Researcher: The target is a bacterial pyruvate formate-lyase activating enzyme, possibly just one domain of it. The site spans strands, loops and helices, and the starting design is a 71-residue helical minibinder.

Target: MGKAIGEISVIQRYATKDGPGIRSTVFFRGCNLICKWCANPELLSSEKKILSFENKCRRCGACTRACPEHAITMGGKAAVIDREKCVVCGTCVEVCPYDAYEMLGTQVTPEELCEKLVRDKDFYDHSGGGVTFSGGEAALQGEFIIETSKLLRDRGIATALDTAGHLAWEKLMPVVQAVDLVLYDIKAIDTQVHERYTGVANGLILENAKKIAEMGKDMIIRMIVVNGINDSPEEIENRLSFIKALGQSVIKVDILNYHNLGEGKYKSLGMPYGLADTLPCPDETMQHILKRAKELGLPAVIES

Starting binder: MPKELIKEFLEYARKYQNTEDPEEQKEIIEEMEEILEELEAKDPEEFSESDKSEFEIVKIFFEVLKKKKNQ

Folding the sequences together gives this model.
Amino acid sequence: MGKAIGEISVIQRYATKDGPGIRSTVFFRGCNLICKWCANPELLSSEKKILSFENKCRRCGACTRACPEHAITMGGKAAVIDREKCVVCGTCVEVCPYDAYEMLGTQVTPEELCEKLVRDKDFYDHSGGGVTFSGGEAALQGEFIIETSKLLRDRGIATALDTAGHLAWEKLMPVVQAVDLVLYDIKAIDTQVHERYTGVANGLILENAKKIAEMGKDMIIRMIVVNGINDSPEEIENRLSFIKALGQSVIKVDILNYHNLGEGKYKSLGMPYGLADTLPCPDETMQHILKRAKELGLPAVIES
Amino acid sequence: MPKELIKEFLEYARKYQNTEDPEEQKEIIEEMEEILEELEAKDPEEFSESDKSEFEIVKIFFEVLKKKKNQ
């Protein structure tokens, strides 16, 4: 019998901000949103890519000499990959003595992934943690996650799904049912704001949030606030009211101030970054949002 | 700042998992312990709610790490 195959980028061990306790976060490749503020742009495509980290490059030239396609030249600050010539062979990853390169795009079976994740079980057990399926949009690989979740549960390991919720309910529901917890993004209530900055309308996302809550599934809502984009008083009030209406399934609301942490990763992939001039919201604004959330009785915190 | 110390601790945790050299492992554990001692000495008012929660988590991490080393 064939097994579902997972397309993953990396396993981030000892994660503290992707659900309760100490977790391993599995970053799946592929996303059906194109968020302008995405912190993980390397996951927008399922194709293999080479990440380049300028800050680690010591300009030694080993990669330039070794590249069989001659795709790497020495730029002003660091080696630069000509992405049109690169065939993603990984030679630069192998030869760089300073780890300035990383290969994205690994295929694994549920069994292989489970065995890797079990290694940290002692950390999960002592902290109330587990495994978080995240990435671009992890639920696009739903069959793989369902199979992996069963294996992890058999080992006593808790699971969470980090999802933007932009899938047909029939596709999303089995994945939600298979995990213990859902981390769910509510990026905007105004459909035009949502579509402009994520590439998709939010109707399906908002309906799926309600359906998950109706199942009685525990949810942690991630409420990202991006200065000048989804931070109007009306938009904030509408999001908080929507979250309140989801009811007791919402066990926590993480209010996240935009930070351009993803800009470095866009550079690593050779991509332009559309929010380069956007500053985080002022602390006063974030505290006001937290105050409003608490006045509504929401279990909200500002996550830094 | 508690947030920055916690981030530094987690960076050492990642370095620990990426090395097999016993001397480097020992040095990393010493650095992690020093960071925890500094965090313990800080005024609780310096911690956000998120920082307090994460500080408890990294303390648990270090306790588990030490138990595994002593096996």

How do they meet?

Modeller: The binder's third helix lies across target T16, I22, F123 and H126, while its first helix reaches target R13 and Y14. All structures and binding effects here are computed rather than measured. Each step changes the template, meaning the best binder so far.

Researcher: For binding, is E49K/S50T an improvement or a regression?

Modeller: A large predicted regression. In the third helix, binder E49 forms a salt bridge with target K294, and S50 hydrogen-bonds to target E303. The variant cannot be placed reliably. Two lysines facing each other may repel, but the changes are not tested separately.

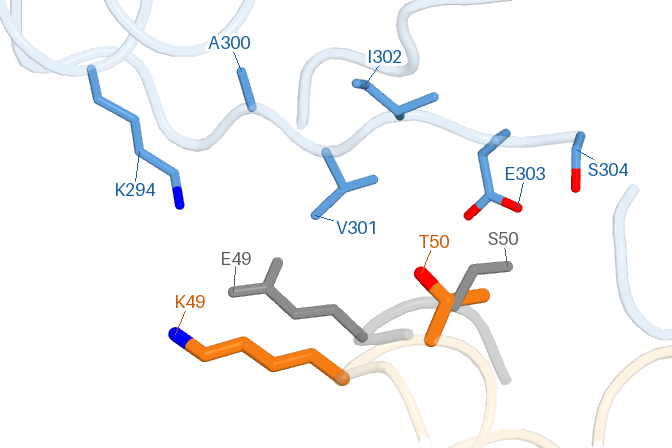
E49K/S50T near target K294 and E303, with old side chains gray, new ones orange and target residues blue. Dashes in these pictures mark polar contacts in a single prediction; the discussion ignores those that don't recur across predictions.

Researcher: Does A13V/I60H disrupt association with the target?

Modeller: Yes, severely, in the prediction. Binder A13, in the first helix, grazes target Y14, and I60, in the third, rests against target H126 and S127. No convincing complex emerges afterward. Either added bulk or added polarity could be responsible.

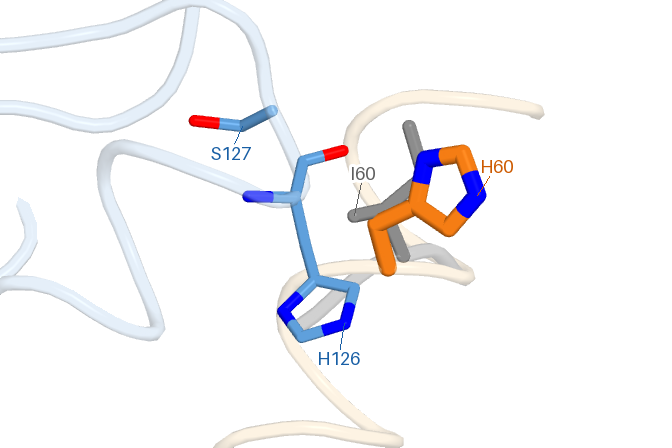
I60H beside target H126 and S127.

Researcher: Would you expect F61H to help the binder engage?

Modeller: No, it should greatly hinder engagement. Binder F61 sits in the third helix, nestled among target Y14, I22 and F123. With histidine, the binder's placement becomes uncertain. That hydrophobic patch probably suits a smaller, polar ring poorly.

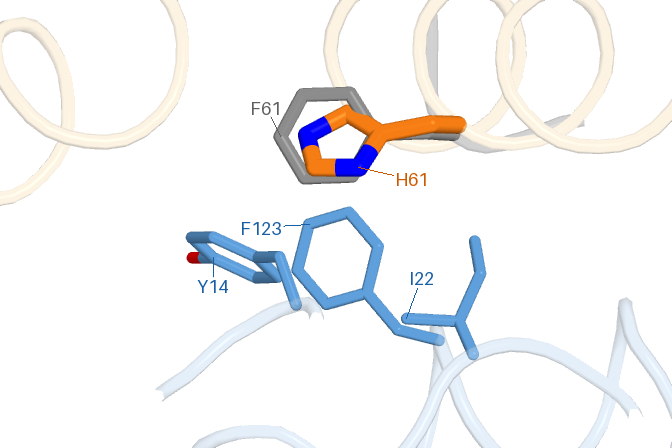
F61H among target Y14, I22 and F123.

Researcher: Is A13Y a gain or a loss against the template?

Modeller: A large loss in predicted binding. Alanine only brushes target Y14, and tyrosine leaves no dependable arrangement. The position may have little room, which would also fit the result with valine.

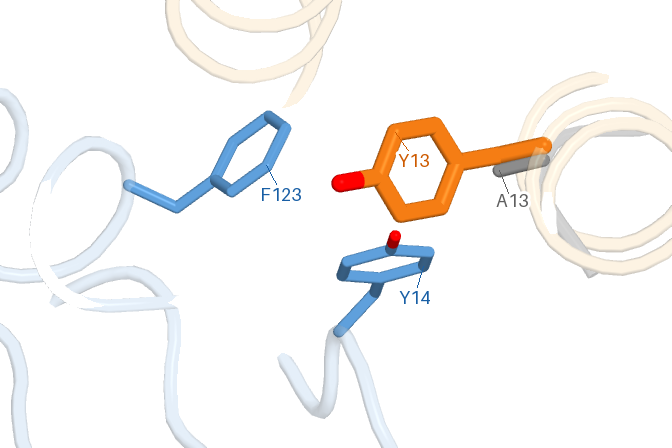
A13Y, laid onto the earlier design's pose, near target Y14 and F123.

Researcher: Does E54Q interfere with association?

Modeller: No, it promotes predicted association and enters the template. Binder E54, in the third helix, has a salt bridge to target K17 and a hydrogen bond to target T16. Glutamine gives up the bridge but rests against that lysine, keeps a hydrogen bond to the threonine and adds one to its backbone. An amide can donate as well as accept hydrogen bonds, which may suit this loop. Elsewhere, binder Q17 gains a hydrogen bond to target Y14, and binder E49 meets target V301.

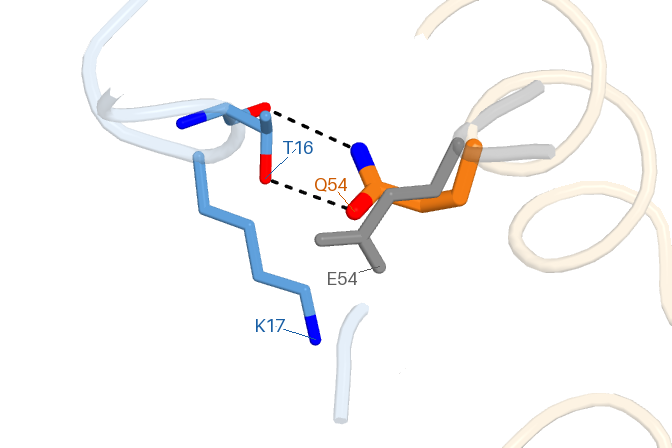
E54Q beside target T16 and K17.

Researcher: Should F61H help on this new template?

Modeller: No, it is expected to hinder engagement badly. Histidine keeps target Y14 and F123 but loses target I22, suggesting that it fills the patch incompletely. Binder E49 also parts from target V301.

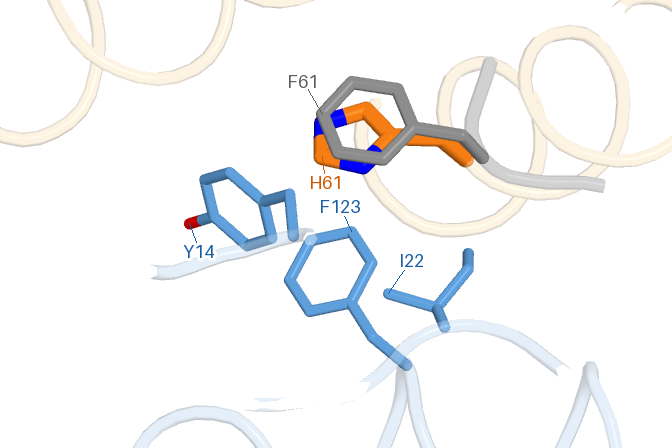
F61H with target Y14, I22 and F123.

Researcher: Does D51L move binding forward or back?

Modeller: Back, as modelled. Binder D51, in the third helix, has no lasting partner. Leucine reaches target S304, whose backbone gains a hydrogen bond with binder S50. However, binder Q54 loses its hydrogen bonds to target T16 and its contact with target K17, apparently a poor trade.

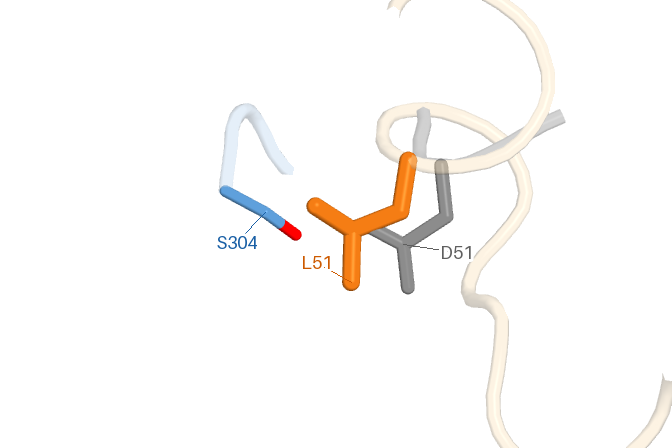
D51L beside target S304.

Researcher: Does I57L disrupt association?

Modeller: No, computed association improves, and the change is kept. Both side chains at this third-helix position lie against target T16, G21 and I22, while binder A13 now settles against target Y14. Leucine branches farther from the backbone and favors helices, so it may seat the binder better.

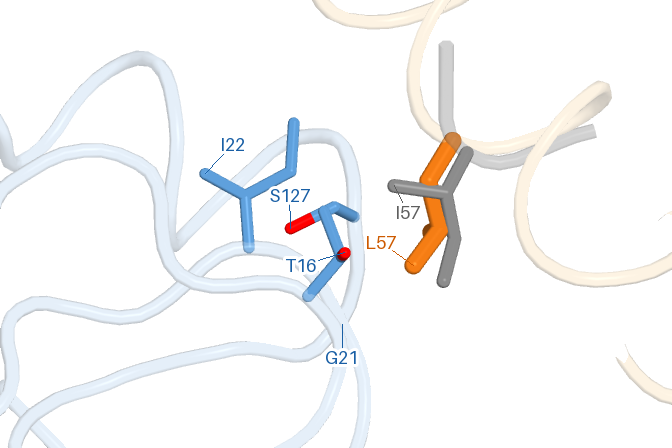
I57L near target T16, G21 and I22.

Researcher: Would you expect Q17Y/L65F to aid engagement?

Modeller: Yes, it should help, and both changes join the template. In the first helix, binder Y17 lies against target R13 and Y14, as glutamine does. In the third, F65 presses against target F123, which leucine only skims. Aromatic rings plausibly offer broader packing surfaces, though neither change can be credited alone.

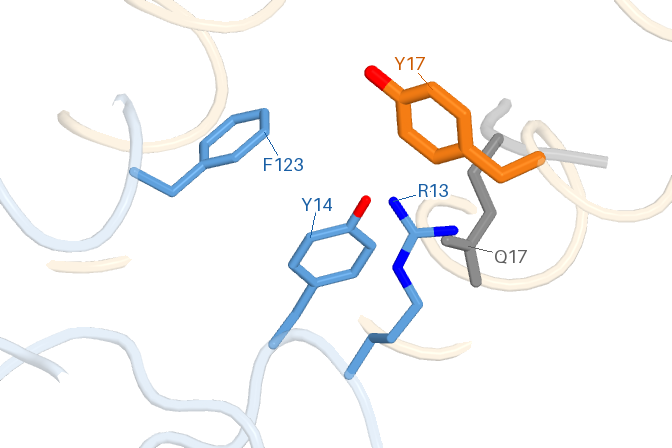
Q17Y with target R13, Y14 and F123.

Researcher: Is Y17F/F61M an improvement or a regression?

Modeller: A regression in predicted binding. Both positions keep their partners, and binder I60 and F65 even gain contacts with target I22 and Y14, respectively. The contacts do not explain the decline, which could come from losing the hydroxyl, the ring at 61, or both.

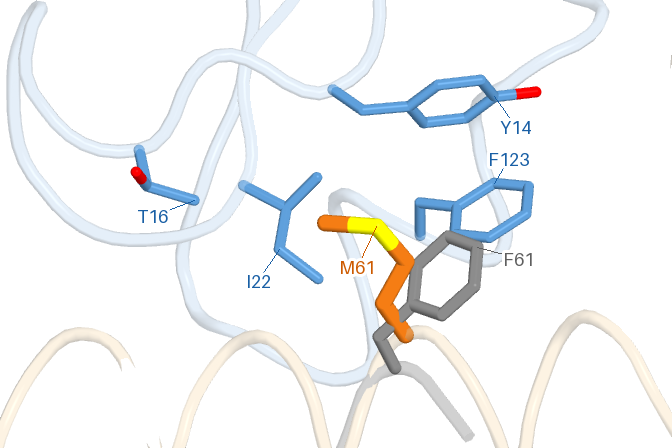
F61M among target Y14, I22 and F123.

Researcher: Does F61Y disturb association?

Modeller: Yes, modelled association suffers greatly. Like histidine, tyrosine retains target Y14 and F123 but loses target I22, and binder E49 leaves target V301. The added hydroxyl may be too polar or bulky for this patch.

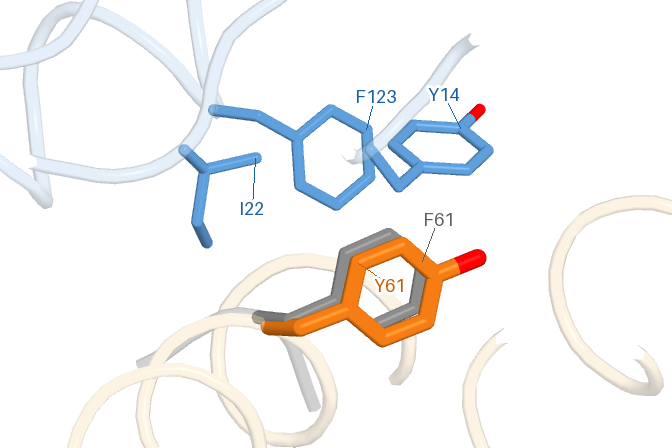
F61Y among target Y14, I22 and F123.

Researcher: Should R14L help the binder engage?

Modeller: No, it is predicted to hinder engagement severely. Binder R14, in the first helix, leans on target Q12 and hydrogen-bonds to the backbone of target R13 and Y14. The variant finds no trustworthy placement, probably because a leucine side chain cannot supply those bonds.

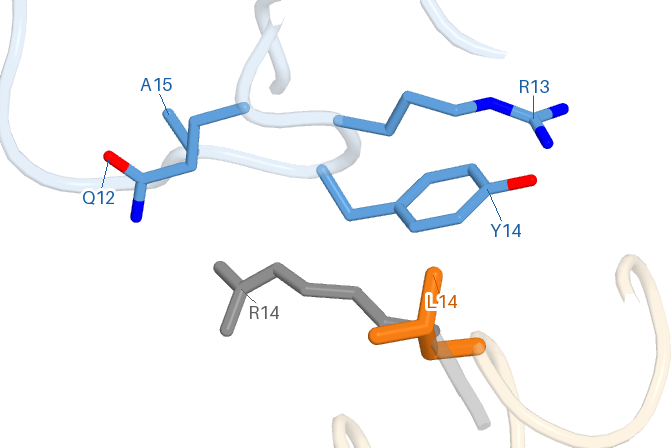
R14L near target Q12, R13 and Y14.

Researcher: Is E63V better or worse for binding?

Modeller: Neither; it is predicted to perform about on par, so the template stays. Neither glutamate nor valine at this third-helix position touches the target consistently.

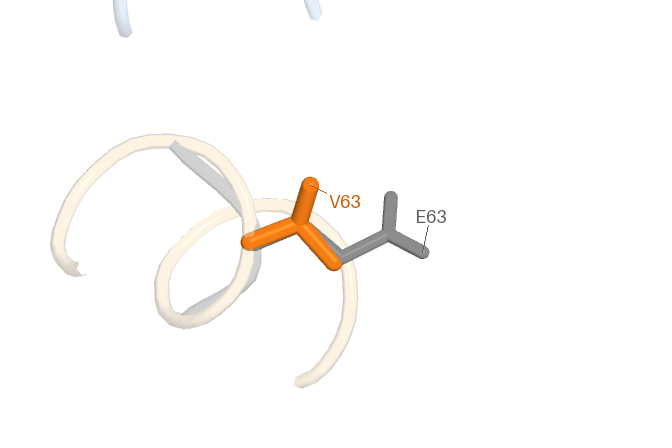
E63V, with no target residue close enough to draw.

Researcher: Does D51L/F61H disrupt association?

Modeller: Yes, the predicted disruption is large. In the template, binder D51 grazes target S304 and F61 occupies the hydrophobic patch, whereas the variant has no reliable bound arrangement. Each change is also unfavorable alone on an earlier template.

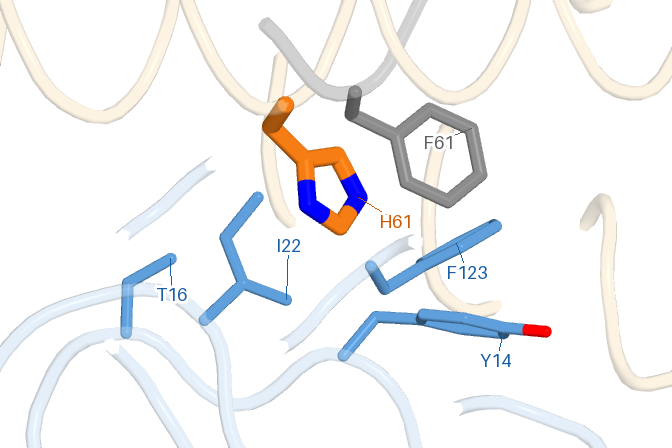
F61H near target Y14, T16, I22 and F123.

Researcher: Would you expect E33K to help?

Modeller: No, computed engagement seems unaffected, and the change is not kept. This second-helix position has no persistent target contact with either charge. Binder E49 loses target V301, apparently at little cost.

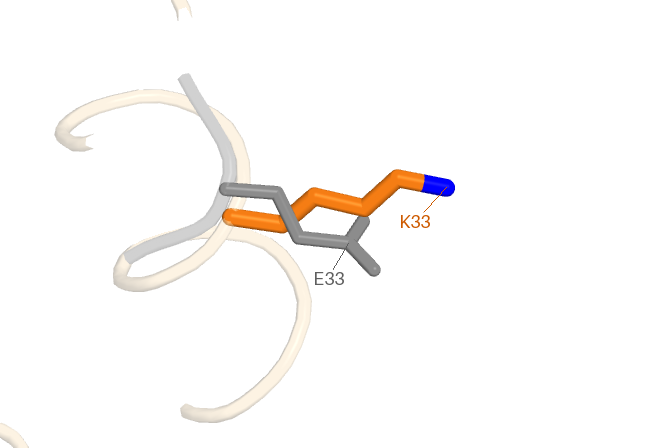
E33K, with no target residue near enough to show.

Researcher: Is Y16H/F61H an advance or a setback?

Modeller: A setback in predicted binding. Binder position 16, in the first helix, has no regular partner before or after, while H61 again keeps target Y14 and F123 but misses target I22. The drop is milder than in the other F61H steps, but the template differs from those where F61H stands alone, so Y16H cannot be credited.

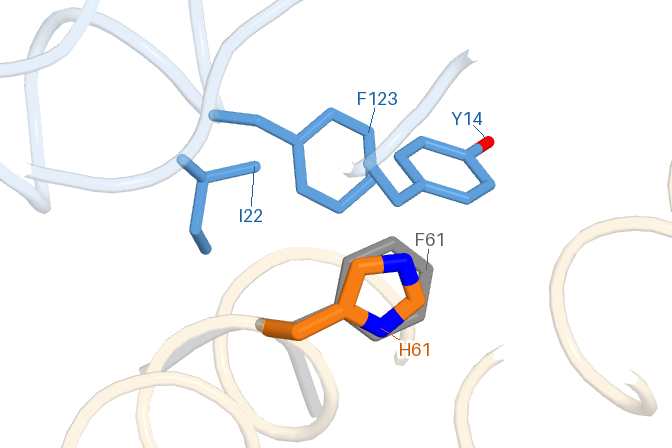
F61H beside target Y14, I22 and F123.

Researcher: Which design is best overall?

Modeller: The one carrying Q17Y/E54Q/I57L/L65F, which is predicted to bind far better than the start, with a confidently modelled interface.

Final binder: MPKELIKEFLEYARKYYNTEDPEEQKEIIEEMEEILEELEAKDPEEFSESDKSQFELVKIFFEVFKKKKNQ

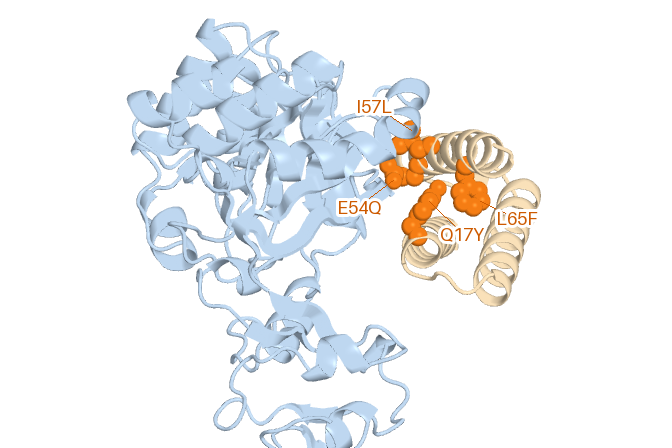
The whole final complex, with the target pale blue, the binder pale orange and the side chains of Q17Y/E54Q/I57L/L65F as orange spheres.

Researcher: What does this target want from a binder?

Modeller: The predictions favor a hydrophobic face on the third helix, with phenylalanine at 61 against target Y14, I22 and F123, and leucine at 57 against target T16, G21 and I22. Binder I60 and V64 extend that face toward target H126. Tyrosine at 17 and phenylalanine at 65 are favored as a pair.

Around that core, they favor side chains that hydrogen-bond to the target's backbone, namely binder R14 and Q54. The best design also retains binder S50's hydrogen bond to target E303 and binder K68's salt bridge to target D122, though neither is tested alone. Binder positions 33 and 63 tolerate the changes tried.

The predictions argue against polar rings at binder position 61, a bulky ring at 13, and leucine at 14 or 51, along with the pairs E49K/S50T, A13V/I60H and Y17F/F61M.